Side chain swaps in an antibody Fv against Immunity protein 53

The target is Immunity protein 53: MTTEFWIEKGWGESVDNATIEDTNVAIEEIIKISKEHGTFWVGHNDKEYVLEIHKDLDLFLIYGENQDKKIQTKFVNWDECRHFLEMYFSKDFLGLKEQIKLKAFSNS

The starting Fv, with its heavy chain (HC) and light chain (LC) each numbered sequentially: VH: QVQLVQSGAEVKKPGASVKVSCKAFGYTFTDYVIHWVRQAPGQGLEWVGWIRPSSGSTRYAQKFQGRVTMTRDTSISTAYMELSRLRSDDTAVYYCAREDDKKGFPLDSWGQGTMVTVSS VL: DIQMTQSPSSVSASVGDRVTIACQASQYISSFVNWYQQRPGKAPQLLIYKDDELESGVPSRFSGSGSGTDFTLTINSLQPEDFATYYCQQHSNRISTFGGGTKLEIK

Here is the predicted structure of the unmutated complex.
């Protein structure tokens, strides 16, 4: 099966033709690695947007023609992270950008 | 037993293109990403980009975006790098190297290098 | 992109010496740093991967350490074949970056 998505895990390995289910595996893995070396990336073969997800619950959206723009927020738990990932895999990149900006601006 | 064998040295004039090949032996070609790295005389290593042979997907260093094209032919286990609009500062040895993502993305096997000289 | 700054750019040492080479990242590295040796006129060869794992066939006098932004390669009891140039490398978000290199010369 072919998808438009990829995952790169900072602790090693990449997933081609990634699905939302593959992100659940990445989350299970990142919880278990060392506290200070936990990042994975989720991207699209043709779109500029990349989610960068940290073990300490920081989330970054990287975008722009040269992937030179970056916005960030902090999620409260891994279920919230899965919500951002669901938006990503639905290709709702503008909605994702808006939610990240709104969450970062408000002190929720 | 892993071996990457590259095509021979090239001499080009400014404005031309060059295409370097890298044939893989001793492993399943489509299981590993191939990187291209260059080294100007007396200088350090400079990452050019990579190709995933299974899908043909690529990533290029920003400096080379628009001038480099990486391709492969899986039937002969060969990766290619083409660099266009050559200029004198493209003179370098160009290496292909195999990435092992299970080891944390090191380049664990390297080709012998291909000298590309760009001169008028 | 993450920049890798290697120091020193060159070092002179004698056989039997202990040498430490540093590599500093411009941002926190949540992945790993790998190290390569390049002898004059030869292709680079992998020495260390995942910060501190020795590649097969690499002598135990080589060691790697570090985390975050600061990484080191240490060579204990230098041998004649160790006089070469050494590079660090990191890979994240599908982009690979090398340090500028450290040339190890005989004193």
């Amino acid at each position: 099966m072919t998808t438009e998505f990829w995952i790169e895990k900072g602790w090693g390995e990449s997933v081609d033709n990634a699905t939302i289910e593959d992100t659940n595996v990445a989350i299970e893995e990142i919880i278990k690695i060392s506290k200070e070396h936990g990042t994975f990336w989720v991207g699209h073969n043709d779109k500029e947007y990349v989610l960068e997800i940290h073990k300490d619950l920081d989330l970054f959206l990287i975008y722009g023609e040269n992937q030179d723009k970056k916005i960030q927020t902090k999620f409260v738990n891994w279920d919230e992270c899965r919500h951002f990932l669901e938006m990503y895999f639905s290709k709702d990149f503008l909605g994702l950008k808006e939610q990240i900006k709104l969450k970062a601006f408000s002190n929720s | 037993q892993v071996q990457l064998v590259q095509s021979g040295a090239e001499v080009k004039k400014p404005g031309a293109s060059v295409k370097v090949s890298c044939k893989a032996f001793g492993y399943t070609f489509t299981d590993y990403v191939i990187h291209w790295v260059r080294q100007a005389p007396g200088q350090g290593l400079e990452w050019v980009g990579w190709i995933r042979p299974s899908s043909g997907s690529t990533r290029y260093a920003q400096k080379f975006q628009g001038r480099v094209t990486m391709t492969r032919d899986t039937s002969i286990s060969t990766a290619y790098m083409e660099l266009s609009r050559l200029r004198s500062d493209d003179t370098a040895v160009y290496y292909c190297a195999r990435e092992d993502d299970k080891k944390g993305f090191p380049l664990d096997s390297w080709g012998q290098g291909t000298m590309v000289t760009v001169s008028s | 992109d993450i920049q890798m700054t290697q120091s020193p750019s060159s070092v002179s040492a004698s056989v039997g010496d202990r040498v430490t080479i540093a590599c500093q990242a411009s941002q926190y590295i949540s992945s790993f740093v790998n190290w390569y040796q390049q002898r004059p006129g030869k292709a680079p060869q992998l020495l260390i991967y995942k910060d501190d794992e020795l590649e097969s066939g690499v002598p135990s006098r080589f060691s790697g350490s570090g985390s975050g932004t600061d990484f080191t390669l240490t060579i204990n009891s230098l041998q004649p074949e160790d006089f070469a140039t050494y590079y660090c490398q990191q890979h994240s978000n599908r982009i690979s970056t090398f340090g500028g290199g450290t040339k190890l010369e005989i004193k």

Every structure and outcome here is a computed prediction, not a measurement.

The first candidate combines HC R52K in CDR-H2 with LC I29T in CDR-L1. In predicted binding, the pair makes the binder superior to the starting design. HC Lys52 keeps the arginine's salt bridge to target Asp16 but loses its packing. LC Ile29 has no stable contact, whereas Thr29 makes backbone hydrogen bonds with target Thr39 and His54. The pose also shifts, so neither swap can take the credit alone. Both go into the running best.

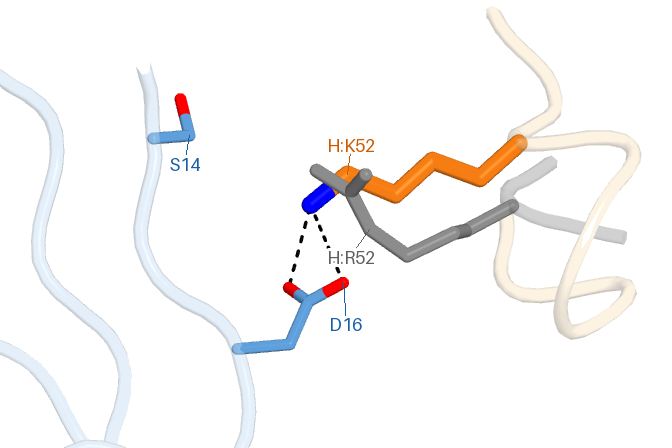
HC R52K beside target Ser14 and Asp16, with the old side chain gray, the new one orange and target residues blue. Only one of the repeated predictions is pictured each time, with dashes for its possible hydrogen bonds; the discussion ignores those that don't recur across predictions.

Following LC S30K in CDR-L1 and LC N93F in CDR-L3, the binder is predicted to bind much more weakly. LC Lys30 reaches more target residues than the serine, but its backbone hydrogen bond moves from target Thr39 to His37. LC Phe93 adds packing against target Ile62 and gives up the asparagine's hydrogen bond to target Gln67. The extra surface may be poor compensation for those polar contacts, and neither swap is kept.

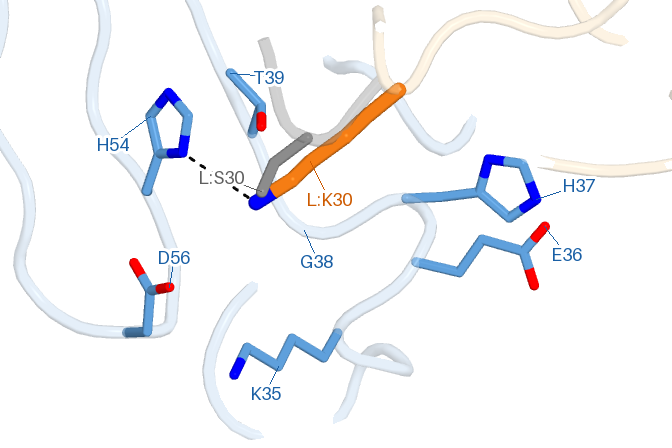
LC S30K among target residues including Glu36, His37, Thr39 and His54.

The LC S92Y variant, altered in CDR-L3, is expected to lose a great deal of affinity. Like the serine, the tyrosine rests against target Trp41, and it adds hydrogen bonds to target Glu52 and Lys70. Those contacts don't explain the loss, though the ring may be too bulky here. The running best stands.

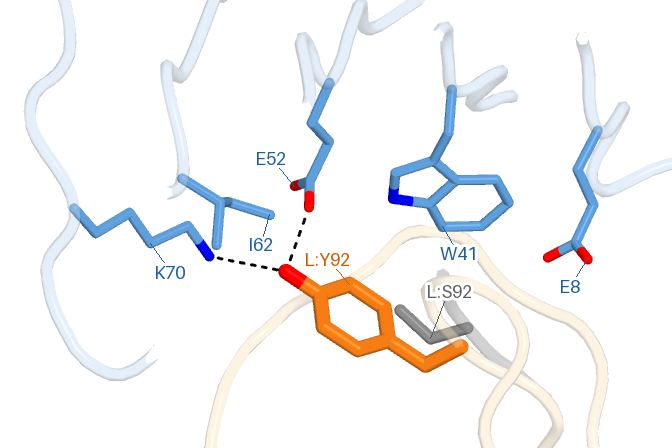
LC S92Y near target Trp41, Glu52 and Lys70.

Next is LC S92A. The predicted verdict is a gain. Alanine lies against target Trp41 just as serine does, so the contacts offer no clear reason. Plausibly, a small nonpolar group suits the indole better than a hydroxyl, which is costly to bury without a partner. LC Ala92 joins the running best.

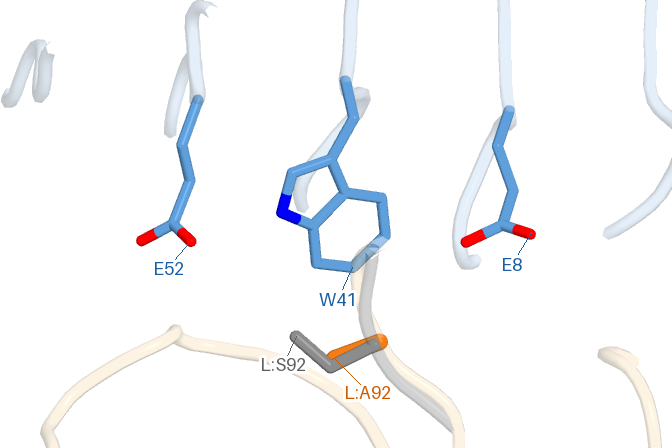
LC S92A with target Glu8, Trp41 and Glu52.

With HC E99R, HC L107F, LC F32W and LC I95R together, the modelled complex binds more tightly than the running best. In CDR-H3, HC Arg99 forms a salt bridge with target Glu8, where the glutamate offers a like charge and no lasting contact. HC 107 stays off the target either way. In CDR-L1, LC Trp32 keeps the phenylalanine's packing with target Gly10, Trp11, Lys35 and His37, extends to Ile33 and Gly38, and hydrogen bonds to His37. In CDR-L3, LC Arg95 gains a hydrogen bond to target Gln67. Their shares cannot be separated here, and all four carry forward.

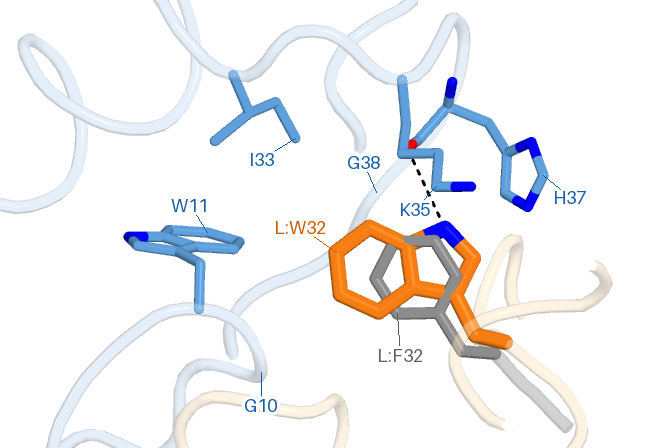
LC F32W among target Gly10, Trp11, Ile33, Lys35, His37 and Gly38.

In terms of computed binding, LC Y28F makes the binder far inferior to the running best. This CDR-L1 tyrosine packs against target His54 and hydrogen bonds to target Asp56, while phenylalanine only grazes the surface. Just a hydroxyl is removed, which suggests that its bond holds the ring in place. The salt bridge from HC Arg99 to target Glu8 also disappears. The tyrosine stays.

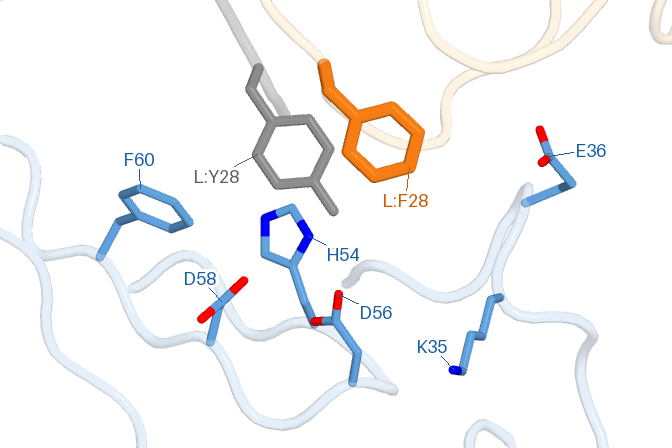
LC Y28F near target Lys35, Glu36, His54 and Asp56.

After LC T29N, S30Q, E53W and R94F, spread over all three LC CDRs, the binder is expected to hold the target far more weakly. The model cannot place it reliably, so there are no new contacts to read. The old residues supply backbone hydrogen bonds to target Thr39, His54 and Glu8, plus the salt bridge from LC Glu53 to target Lys35. Disturbing any of these could matter, and the set is dropped.

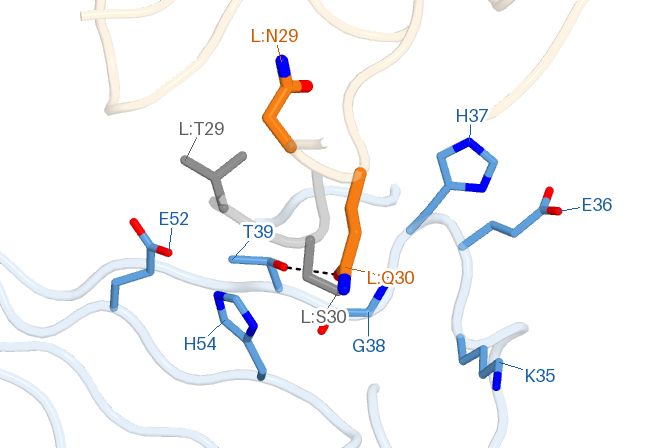
LC S30Q and T29N with target His37, Thr39, Glu52 and His54.

The variant carrying HC K103R, HC G104A, LC A92V and LC R95I is predicted to lose affinity heavily. HC 103 contributes little contact before or after, and LC Val92 still meets target Trp41. However, HC Ala104 loses the glycine's backbone pairing between CDR-H3 and target Gly10, and LC Ile95 loses the hydrogen bond to target Gln67. Those two swaps are reasonable suspects, though neither is isolated. Nothing carries forward.

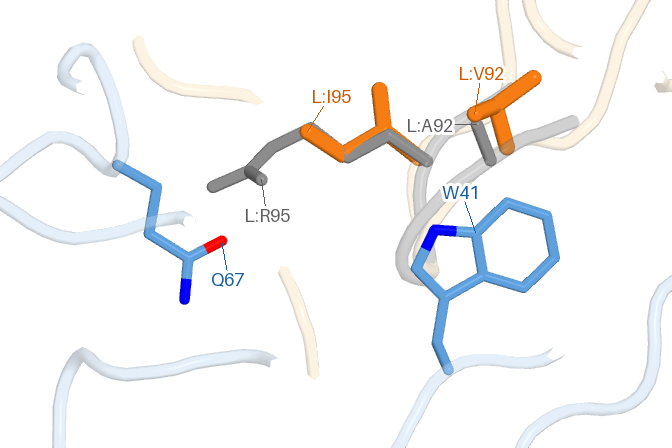
LC A92V and R95I with target Trp41 and Gln67.

For LC T29E with LC S30G, the computed verdict is a large loss. LC Glu29 keeps the backbone hydrogen bond to target Thr39, loses the one to His54, and puts a negative charge beside target Glu52. LC Gly30 gives up the serine's hold on target Thr39 and His54. Charge repulsion and a floppier loop may both contribute, and the running best is unchanged.

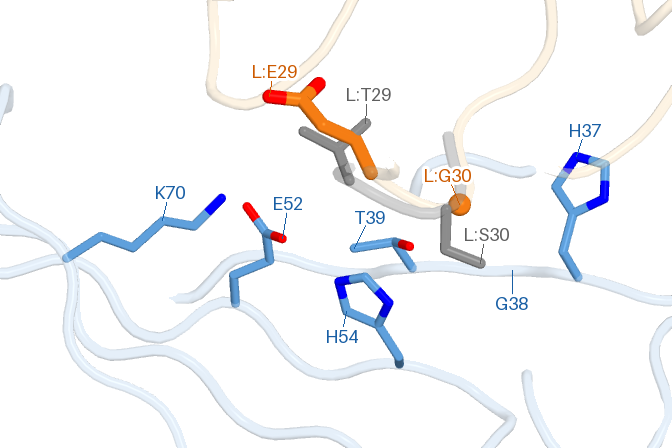
LC T29E and S30G near target Thr39, Glu52 and His54.

The complex with HC V33T, LC T29V, LC W32F and LC R95I is modelled as binding much less tightly than the running best. HC 33, in CDR-H1, makes no regular contact in either form. LC Val29 is close to threonine in shape, yet loses its contacts, and neighbouring LC Tyr28 lets go of target His54 and Asp56. LC Phe32 and Ile95 lose hydrogen bonds to target His37 and Gln67, respectively. The damage may be cumulative, and all four swaps are discarded.

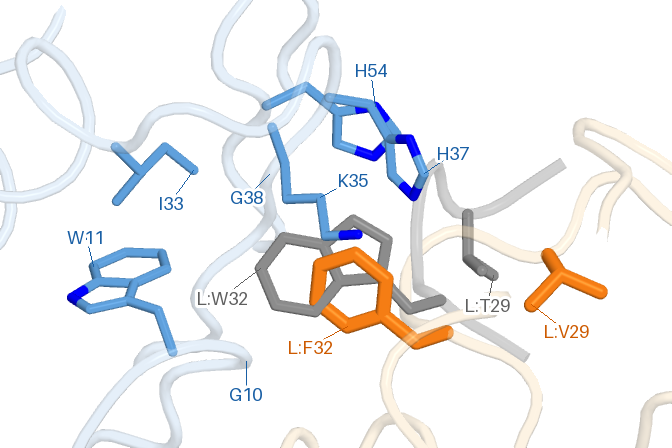
LC W32F and T29V with target Gly10, Trp11, Lys35, His37 and His54.

As for LC T29Y with LC W32F, the pair leaves the binder inferior to the running best in predicted binding. The pose shifts, and LC Tyr29 keeps the backbone bond to target Thr39 while finding hydrogen bonds to target Lys35 and Asp56. LC Phe32 retains only packing with target Trp11 and His37. The tyrosine's new contacts perhaps fail to replace what the tryptophan provides. Neither is adopted.

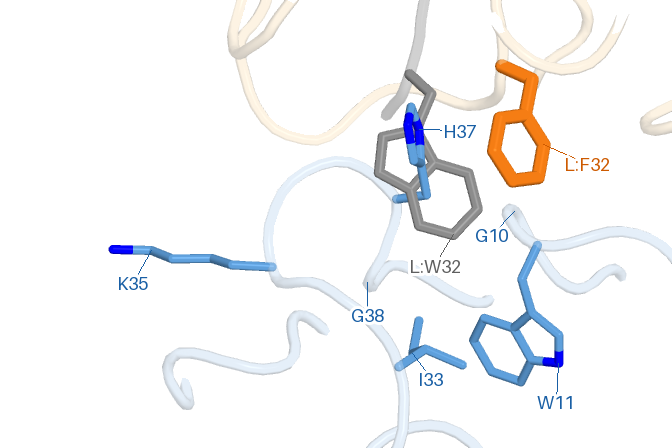
LC W32F beside target Trp11, Ile33, Lys35 and His37.

Following LC Y28A, the binder is computed to bind far more weakly. Alanine only brushes target His54 and cannot make the tyrosine's hydrogen bond to target Asp56. Together with the phenylalanine result, this suggests that the position needs a hydroxyl held at the reach of an aromatic ring. LC Tyr28 remains.

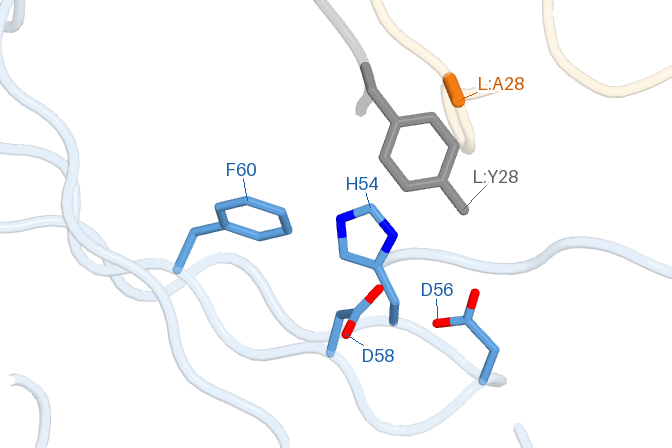
LC Y28A with target His54, Asp56, Asp58 and Phe60.

The HC D101N variant is expected to keep roughly the affinity of the running best. This CDR-H3 aspartate hydrogen bonds to target Ser14, including its backbone, whereas asparagine only skims the stretch from target Lys9 to Ser14. Apparently neither the charge nor those bonds count for much, perhaps because water can replace them. With no gain, the aspartate stays.

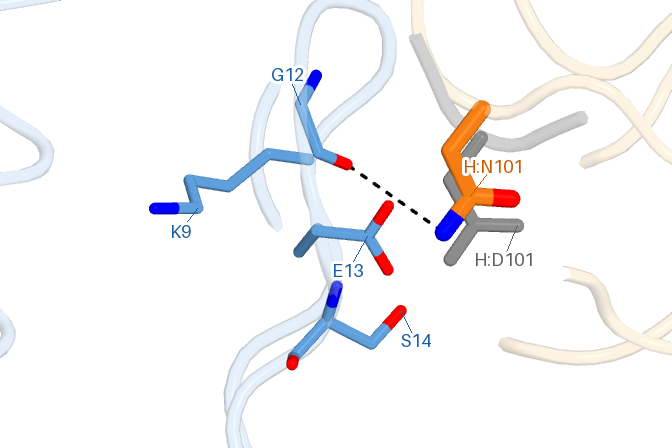
HC D101N near target Lys9, Gly12, Glu13 and Ser14.

HC K52R restores the starting residue, and the predicted verdict is neutral. Arginine loses the lysine's packing against target Asp16 but preserves the salt bridge, so either positive side chain seems adequate. This hints that LC I29T matters more in the first candidate, although the background now differs. The running best keeps lysine.

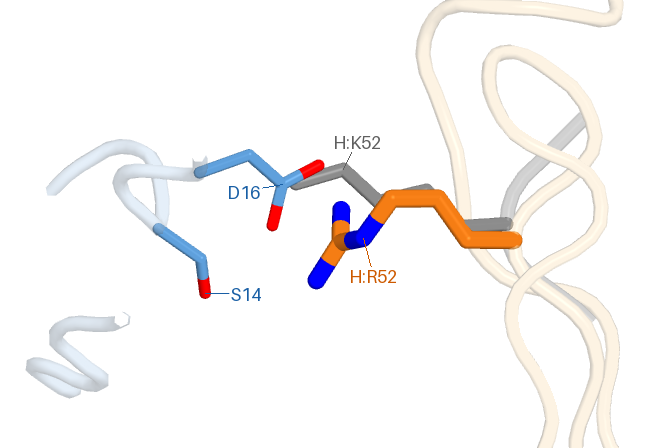
HC K52R beside target Ser14 and Asp16.

With HC G104L and LC S30Y, the complex is predicted to be far less tight than the running best. No dependable binding geometry emerges. Both original residues are small and make backbone hydrogen bonds, HC Gly104 to target Gly10 and LC Ser30 to target Thr39, so bulky replacements may prevent that close approach. Both swaps are set aside.

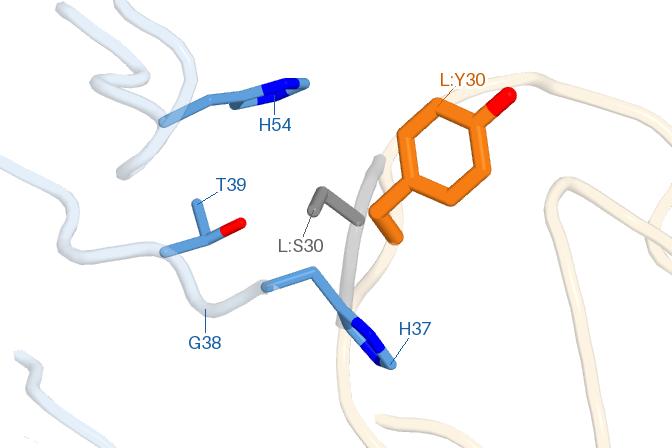
LC S30Y, with the variant laid onto the earlier pose, near target His37, Gly38, Thr39 and His54.

In modelled binding, HC G104N with LC E53R makes the binder greatly inferior to the running best. HC Asn104 still hydrogen bonds to the backbone of target Gly10, but the backbone-to-backbone pairing is gone and the pose moves. In CDR-L2, LC Arg53 loses the glutamate's packing and salt bridge with target Lys35. Reversing the charge beside a lysine is a plausible cause, as is replacing the glycine. Neither is retained.

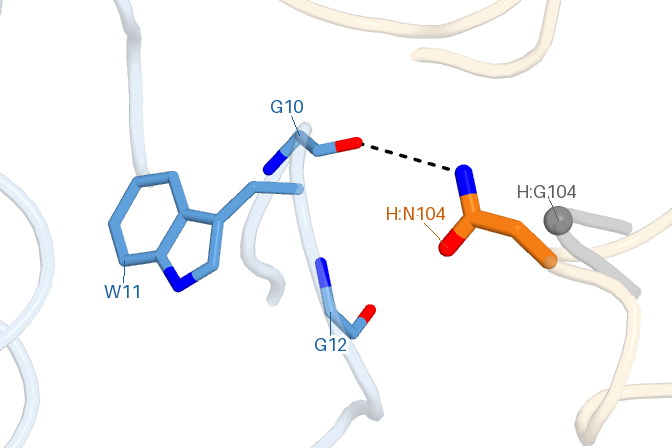
HC G104N, with the old binder laid onto the new pose, beside target Gly10, Trp11 and Gly12.

The candidate with HC D101R, LC T29L, LC A92I and LC N93I is expected to lose affinity sharply. Its placement is too uncertain for contacts to explain why. In the running best, LC Ala92 and Asn93 both lie against target Trp41, so two branched isoleucines might crowd that spot, while LC Leu29 removes a polar side chain beside target Glu52. The running best holds.

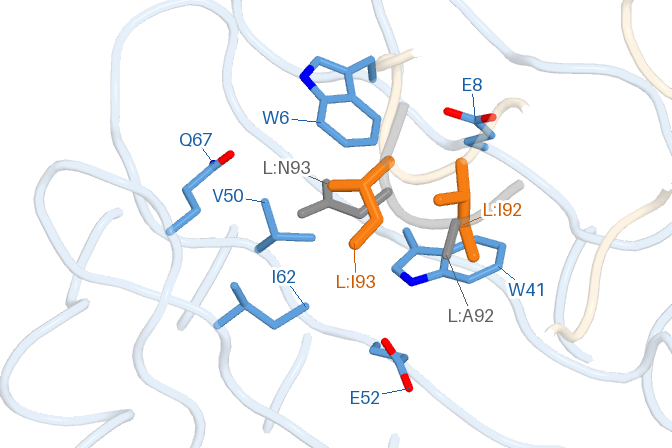
LC N93I and A92I near target Trp41, Val50, Ile62 and Gln67.

For LC W32F alone, the predicted verdict is a loss. Phenylalanine still packs with target Gly10, Trp11, Lys35 and His37, but no longer reaches Ile33 or Gly38 and makes no hydrogen bond to His37. The HC Arg99 salt bridge goes too. This isolates a benefit from the tryptophan, probably through its larger ring and indole NH, and LC Trp32 stays.

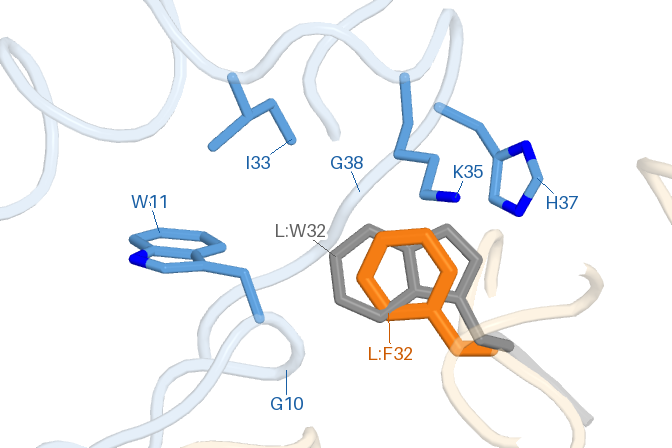
LC W32F among target Gly10, Trp11, Ile33, Lys35, His37 and Gly38.

The overall best is the fifth candidate, which has a confidently modelled interface and is predicted to bind far better than the start. It carries HC R52K, E99R and L107F, with LC I29T, F32W, S92A and I95R.

Its sequence is: VH: QVQLVQSGAEVKKPGASVKVSCKAFGYTFTDYVIHWVRQAPGQGLEWVGWIKPSSGSTRYAQKFQGRVTMTRDTSISTAYMELSRLRSDDTAVYYCARRDDKKGFPFDSWGQGTMVTVSS VL: DIQMTQSPSSVSASVGDRVTIACQASQYTSSWVNWYQQRPGKAPQLLIYKDDELESGVPSRFSGSGSGTDFTLTINSLQPEDFATYYCQQHANRRSTFGGGTKLEIK

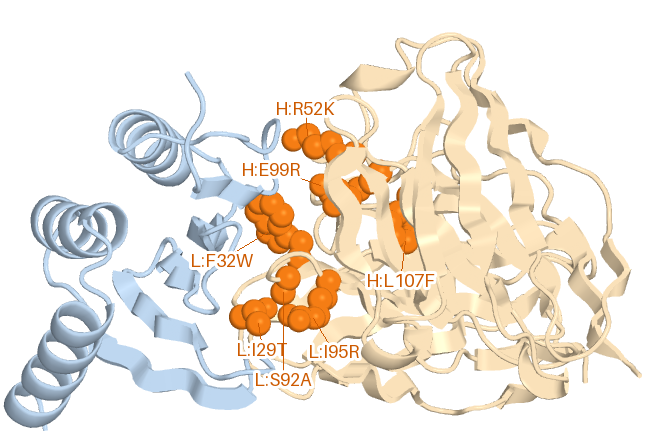
The whole final complex, with the target pale blue, the binder pale orange and side chains that differ from the start as orange spheres.

Against this target, the predictions favor an interface carried largely by the LC. The clearest preferences come from single swaps: tyrosine at LC 28 for target His54 and Asp56, tryptophan at LC 32 against the target loops bearing Trp11 and His37, and a small alanine at LC 92 against target Trp41. Grouped swaps give softer support to LC Thr29 and Ser30 near target Thr39, HC Gly104 against target Gly10, and polar LC Asn93 and Arg95 for target Gln67.

The favored design also matches charges, with lysine or arginine at HC 52 for target Asp16, HC Arg99 for target Glu8, and LC Glu53 for target Lys35. The HC Arg99 bridge vanishes in many losing candidates, though it is never tested alone, while HC 101 tolerates asparagine. The predictions argue against trimming the aromatics at LC 28 and 32 or putting a large ring at LC 92, and, less directly, against bulk at LC 30 or HC 104, an acid at LC 29 and a base at LC 53.